Client: An arginine sits in a loop beside a cluster of phenylalanines on my target, a helix-turn-helix protein from Sphingobacteriaceae. What suits that site?

Target: MIIKQRLNRISIVLDEFNFSQKDLAIFLQVSNNTVSRWCRNINQPDLVKVYEIARFFRIDMIRLIEPTSWENEKGSPAYKLYLEEKIRMMQAQKKSVKKVNKLVLD

Starting minibinder: SEEEIKEYLKLIEEIVEKMKALPNADDSTYFVAETALRQGRNAKTLEEIKQLYSVFLKQYKMYLKQAQ

This is the structural model for those sequences.
Amino acid sequence: MIIKQRLNRISIVLDEFNFSQKDLAIFLQVSNNTVSRWCRNINQPDLVKVYEIARFFRIDMIRLIEPTSWENEKGSPAYKLYLEEKIRMMQAQKKSVKKVNKLVLD
Amino acid sequence: SEEEIKEYLKLIEEIVEKMKALPNADDSTYFVAETALRQGRNAKTLEEIKQLYSVFLKQYKMYLKQAQ
């Protein structure tokens, strides 16, 4: 059995910046279906496309890739610092989503 | 019409100048600006160039927020 895994975070980043899949497809000059399949993790963009998407949003490429934790606490200090920063950024995003959800719960 | 397309191309060129002038402009900004000019110059239809303009305007506004 092949376990399907999220590898790219394109849909998450699109939502963070309030861009549609169509907006991204227009910029990259690819089909809407291509972007849709990337966002569902059915297909994956090549690294050049990841780089172009990162430049689109002016973000680090690593924000478009699902992190792994296979390097344990004994991994390099630089990688640990990167993970800590990523967690802080994700927590800031959860605050924004939580604020929106509070407004909607009425 | 070709005249309307040329008007939208000029608007895209203005956005590109504004992007490059941002205090936080960097290599990725210049890449996006060059992409905008290429795609705008290659646009064949009014619908195509209006869509390009809409996306690049939205990108510029996003870059402005990043500068804060």

Consultant: The structures and binding effects here are all model predictions, not experimental findings. Each variant is compared with the reference, the best design so far. Swapped residues are always the binder's, and the partners they touch are the target's.

Client: What about tryptophan in place of Val55, which contacts Asp23, Ile26 and Phe56, and tyrosine in place of Gln66, which hydrogen-bonds to Arg58 and Phe57's backbone?

Consultant: The calculation strongly disfavors them, and no reliable pose emerges. Tryptophan may be too bulky here, though either swap could be responsible.

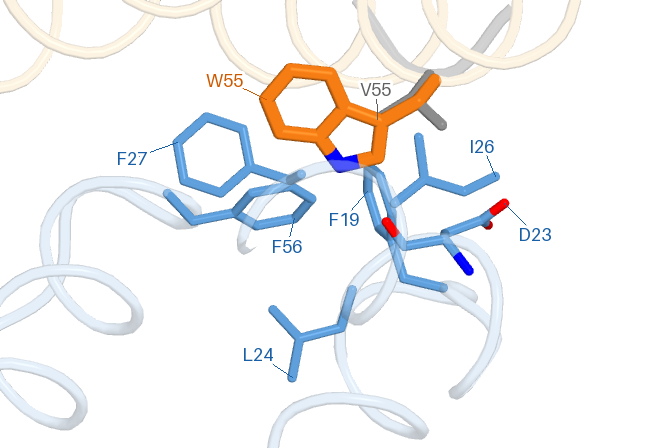
Tryptophan (orange) in place of Val55 (gray), overlaid on the earlier pose near target Asp23, Ile26 and Phe56 (blue). Throughout, dashed lines are the polar contacts of just the one model drawn; a bond that most other predictions lack is treated as absent in the text.

Client: And alanine in place of Lys10, which has no lasting contact, with proline in place of Phe31, which lies against Glu52 and Arg55?

Consultant: This variant is expected to be a much stronger binder and becomes the reference. Pro31 keeps the Arg55 contact, and binder Asn24 adds a hydrogen bond to Arg58, while some other contacts go. Proline may settle the start of helix 2, but neither swap is tested alone.

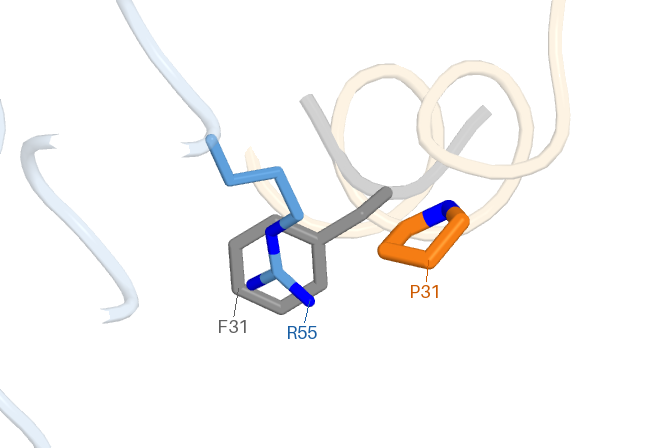
Proline in place of Phe31 beside target Arg55, with the old binder overlaid on the new pose.

Client: Asparagine in place of Asp26 and arginine in place of Lys58? The originals form salt bridges with target Arg58 and Asp23, respectively.

Consultant: They are expected to hurt badly, leaving no dependable pose. Asparagine removes a charge, and arginine may fit poorly where lysine also reaches Asn18 and Phe19.

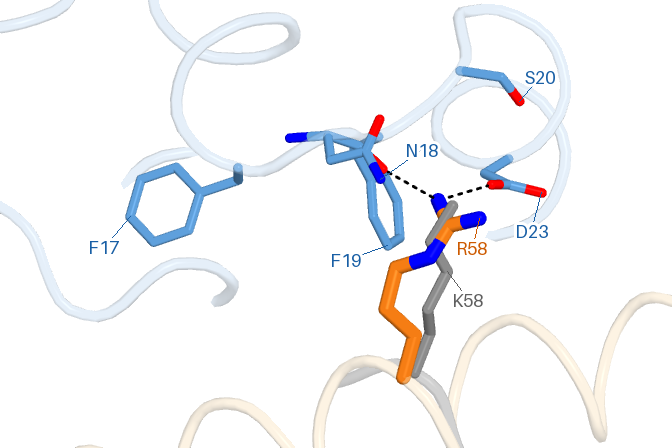
Arginine in place of Lys58, near target Asn18, Phe19 and Asp23.

Client: How about glutamate in place of Pro31, against Arg55, and valine in place of Leu52, against Ile26?

Consultant: That greatly underperforms in silico. Glu31 gains a salt bridge to Arg55, but Val52 hardly reaches Ile26. The bridge apparently cannot offset lost packing or lost proline rigidity.

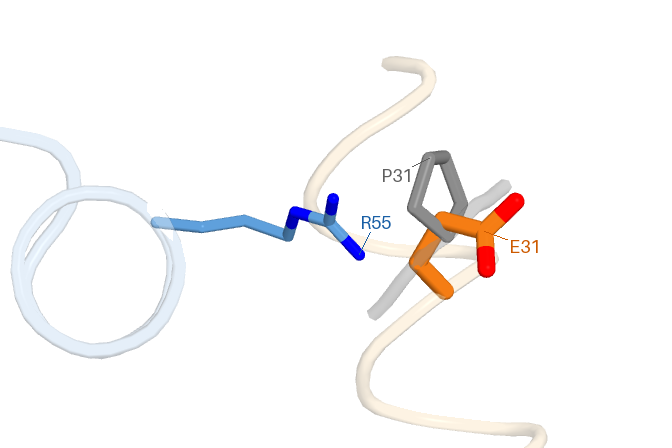
Glutamate in place of Pro31, beside target Arg55.

Client: Valine in place of Gln39, which hydrogen-bonds to Phe27's backbone, and glutamate in place of Tyr63, which does likewise with Arg55 and Phe56?

Consultant: A far weaker binder is expected. Glu63 pairs with Arg58 and Val39 still touches Gln29, but those backbone bonds vanish, probably costing more than the charge pair returns.

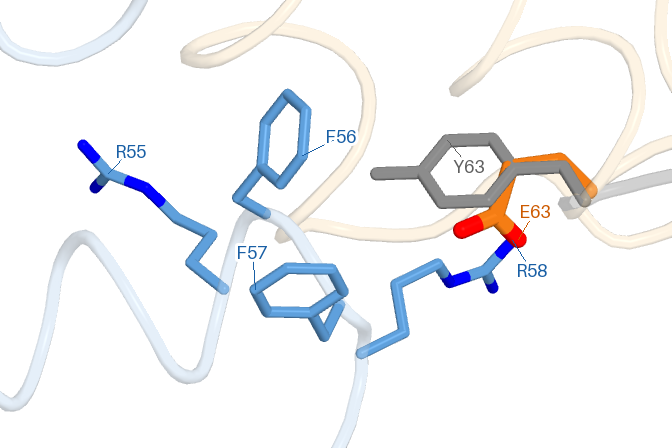
Glutamate in place of Tyr63, near target Arg55, Phe56 and Arg58.

Client: Serine in place of Val32, which rests on Arg55, and phenylalanine in place of Thr35, which grazes Phe27 and Arg55?

Consultant: The pair is heavily disfavored by the calculation. Phe35 meets Phe27, but Ser32 only brushes Arg55, binder Leu52 leaves Ile26, and binder Gln59 loses its hydrogen bond. The new ring may push helix 3 away.

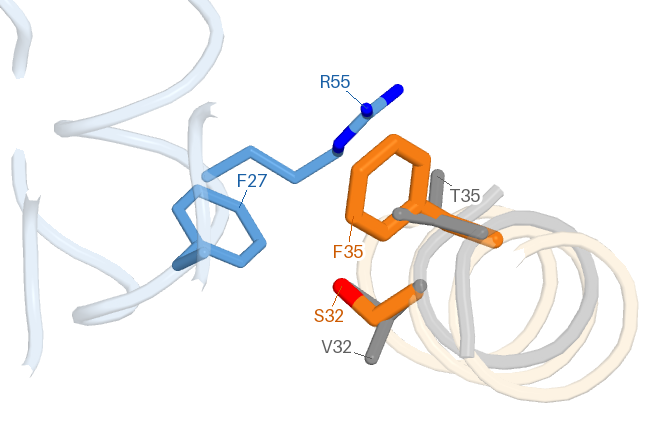
Phenylalanine in place of Thr35 and serine in place of Val32, near target Phe27 and Arg55.

Client: What of asparagine in place of Lys58, which engages Asn18, Phe19 and Asp23, plus aspartate in place of Tyr63, which engages Arg55, Phe56 and Arg58?

Consultant: These are expected to hurt greatly. Asn58 retains only Phe19, and Asp63 trades backbone hydrogen bonds for a salt bridge with target Arg58. The shorter side chains probably cannot reach all the old partners.

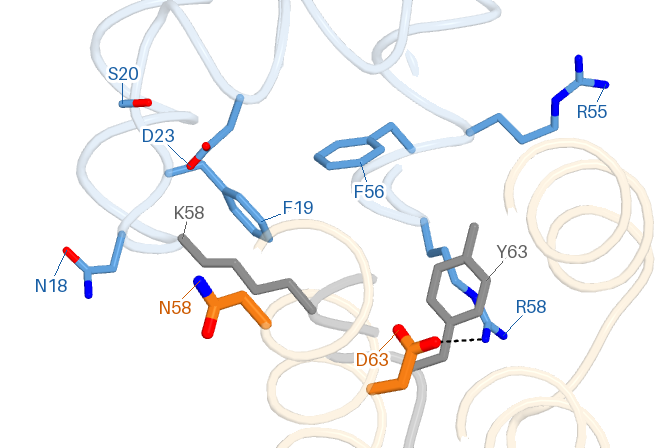
Asparagine in place of Lys58 and aspartate in place of Tyr63, near target Phe19, Asp23 and Arg58.

Client: Histidine in place of Asn24 and leucine in place of Asp26? Both loop residues hold Arg58.

Consultant: The variant underperforms in silico by a wide margin. His24 scarcely meets Arg58 and Leu26 has no steady partner, suggesting that the arginine needs this loop's polar grip.

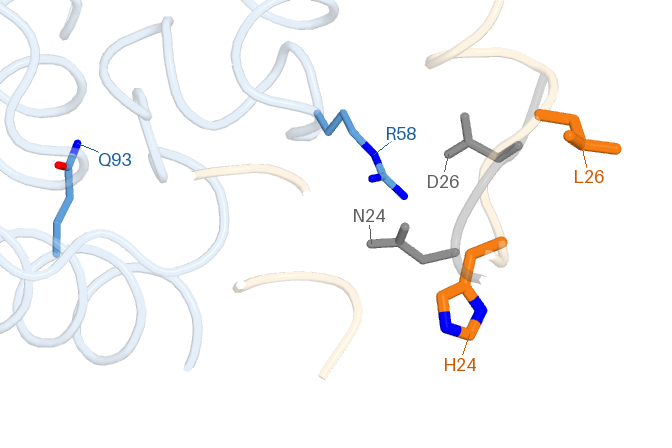
Histidine in place of Asn24 and leucine in place of Asp26, near target Arg58 and Gln93.

Client: Glutamate in place of Thr35, lightly touching Phe27 and Arg55, and threonine in place of Val55, among Asp23, Ile26 and Phe56?

Consultant: They are sharply disfavored by the calculation, with no trustworthy pose. Both add polarity beside a largely hydrophobic surface, which may be costly to bury.

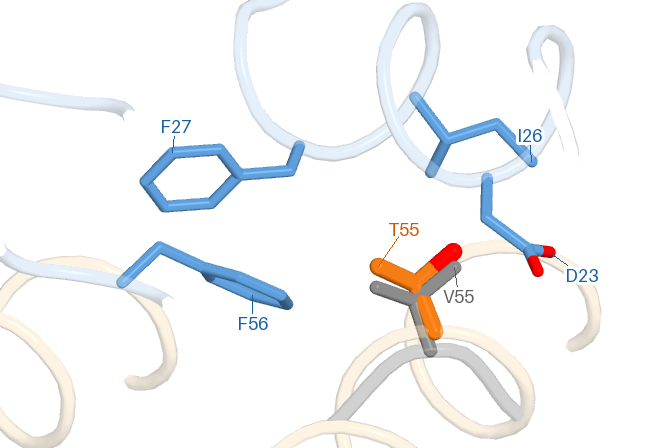
Threonine in place of Val55, overlaid on the earlier pose near target Asp23, Ile26 and Phe56.

Client: Serine in place of Asn24, which hydrogen-bonds to Arg58, and alanine in place of Val55, in that same Ile26 patch?

Consultant: This is expected to be a much weaker binder. It sits differently, and neither new residue keeps a steady contact. Trimming two separate anchors may release the original pose.

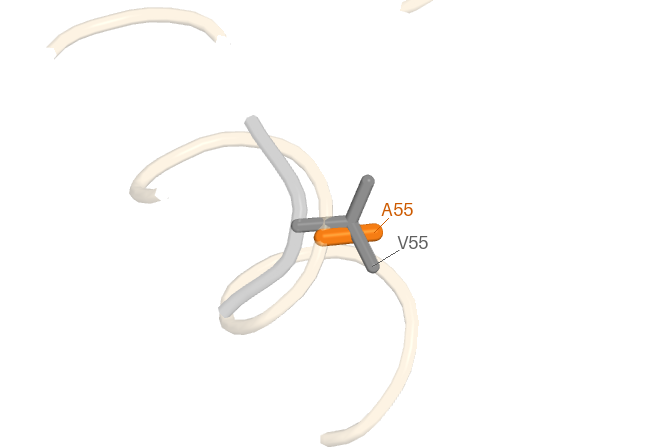
Alanine in place of Val55, with the old binder overlaid on the new pose and no target residue near enough to draw.

Client: Isoleucine in place of Leu52, against Ile26, and arginine in place of Tyr63, which contacts Arg55, Phe56 and Arg58?

Consultant: The calculation finds little difference, so the reference stays. Ile52 only skims Ile26. Arg63 lies against Arg58 despite their like charges and keeps the bond to Arg55's backbone, which may explain why it is tolerated.

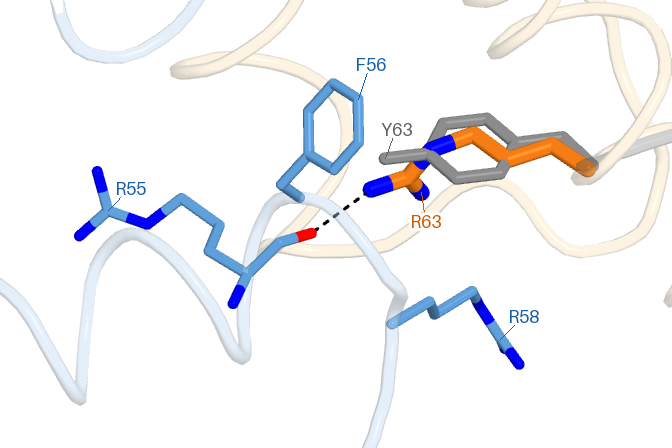
Arginine in place of Tyr63, near target Arg55, Phe56 and Arg58.

Client: Tyrosine in place of binder Phe56, which grazes Phe27, and alanine in place of Gln59, which touches target Phe56 and hydrogen-bonds to its backbone?

Consultant: Together they are expected to help, and both join the reference. Tyr56 settles against Phe27, while Ala59 loses the hydrogen bond but still touches target Phe56. Binder Val32 now reaches that residue too, and binder Gln66 bonds to Arg58. The smaller alanine may allow a closer fit, though the credit cannot be divided.

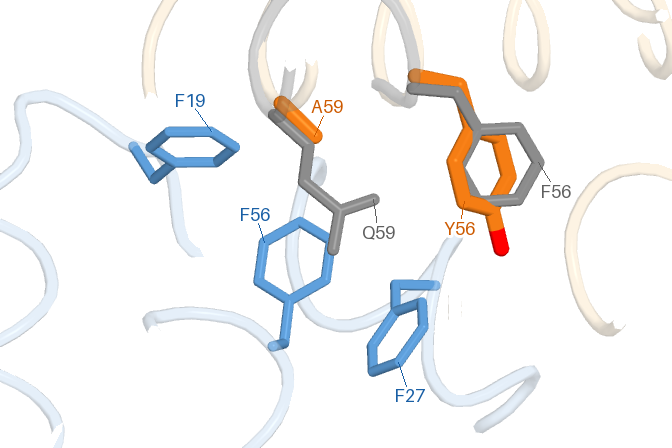
Alanine in place of Gln59 and tyrosine in place of binder Phe56, near target Phe19, Phe27 and Phe56.

Client: Tryptophan in place of Ser28, now hydrogen-bonded to Arg58, and valine in place of Glu48, which has no steady partner?

Consultant: That variant severely underperforms in silico. Trp28 leans on Arg55 instead, and binder Met62 leaves Phe19. The added bulk may tilt the binder.

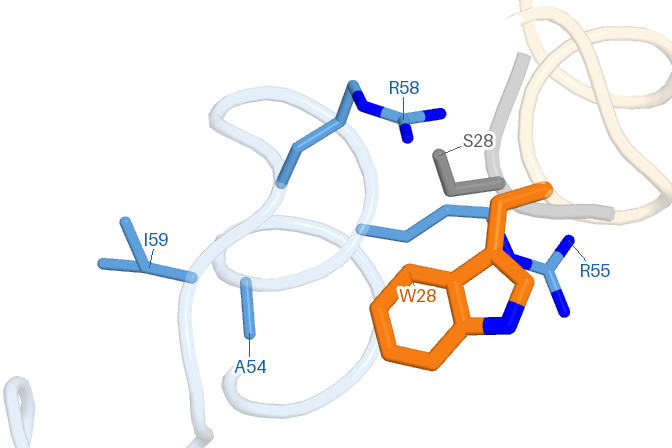
Tryptophan in place of Ser28, near target Arg55 and Arg58.

Client: Glutamate in place of both Asn24, whose backbone bonds to Arg58, and Val55, against Asp23 and Ile26?

Consultant: The calculation strongly disfavors this and gives no convincing pose. Repulsion between binder Glu55 and target Asp23 is a plausible cause.

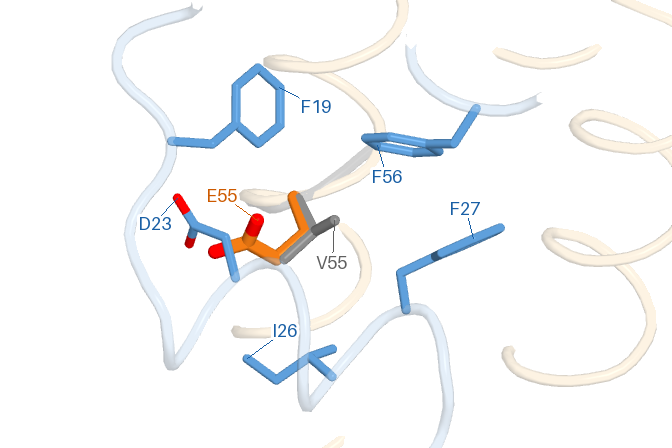
Glutamate in place of Val55, overlaid on the earlier pose near target Asp23 and Ile26.

Client: Glutamine in place of both Ser28, bonded to Arg58, and Tyr56, against Phe27?

Consultant: Much weaker binding is expected. Gln28 shifts to Arg55, Gln56 has no lasting contact, and binder Pro31 and Val32 lose their packing. Removing the ring beside Phe27 probably contributes.

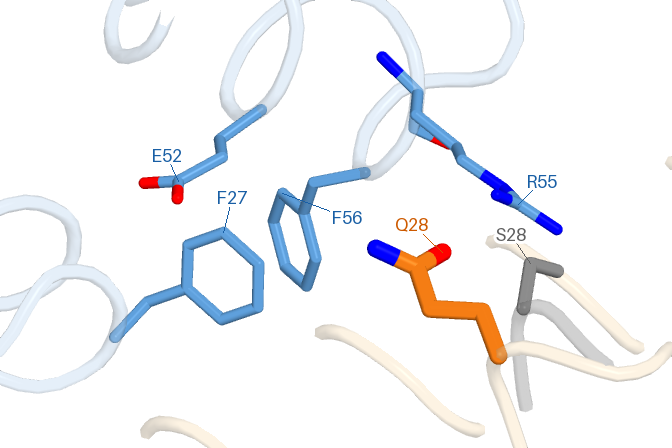
Glutamine in place of Ser28 near target Glu52 and Arg55, with the old binder overlaid on the new pose.

Client: Serine in place of Asp26, salt-bridged to Arg58, and alanine in place of Val55, against Asp23 and Ile26?

Consultant: They are expected to hurt. Ala55 keeps both partners and adds Phe27, but Ser26 hardly reaches Arg58, and binder Gln39 loses its contacts. The missing salt bridge is one likely cost.

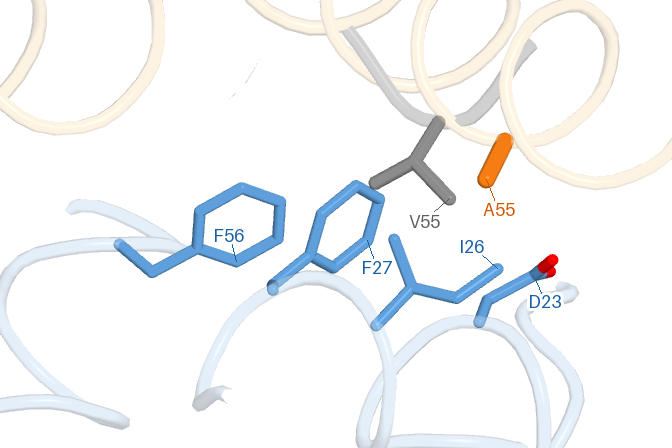
Alanine in place of Val55, near target Asp23, Ile26 and Phe27.

Client: Alanine in place of Ser28, bonded to Arg58, and glutamate in place of Gln51, against Ile26?

Consultant: It performs about the same in silico, so the reference stands. Ala28 only brushes Arg55 and Arg58, while Glu51 keeps Ile26 and adds a salt bridge to Lys22. Gain and loss may cancel.

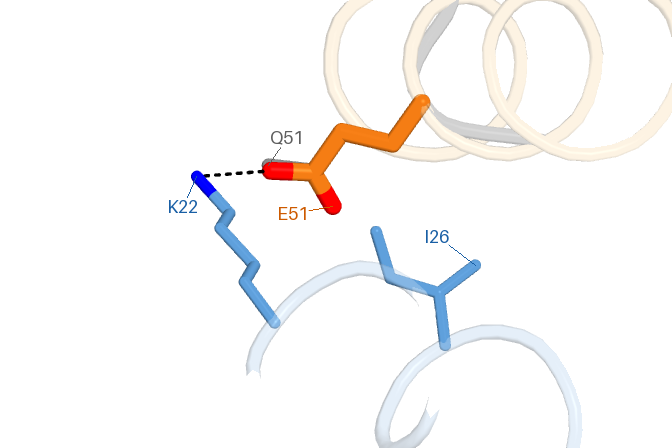
Glutamate in place of Gln51 near target Lys22 and Ile26, with the old binder overlaid on the new pose.

Client: Which design is best overall?

Consultant: The one carrying Ala10, Pro31, Tyr56 and Ala59. It has a confidently modelled interface and is expected to be a much stronger binder than the start.

Its sequence: SEEEIKEYLALIEEIVEKMKALPNADDSTYPVAETALRQGRNAKTLEEIKQLYSVYLKAYKMYLKQAQ

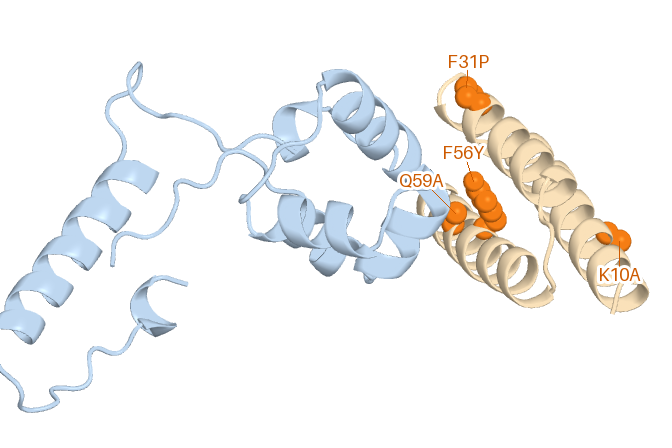
The final complex, with the target pale blue, the binder pale orange and side chains that differ from the start as orange spheres.

Client: So what does this target want?

Consultant: The predictions favor a polar grip on target Arg58 from binder Asn24, Asp26, Ser28 and Gln66, with an acid at 26. Across the hydrophobic patch, they favor the binder's compact Val32, Val55 and Ala59, aromatic Tyr56 and flexible Met62, with Pro31 beside target Arg55. Binder Gln39, Lys58 and Tyr63 supply side chains long enough to hydrogen-bond to the target's backbone, and the lysine also pairs with Asp23.

They disfavor variants with bulky or polar residues at binder position 55, large ones at 28 or 35, no charge at 26, or an acid at 63 that trades backbone bonds for a salt bridge. Because the swaps come in pairs, each preference at a single position remains an inference.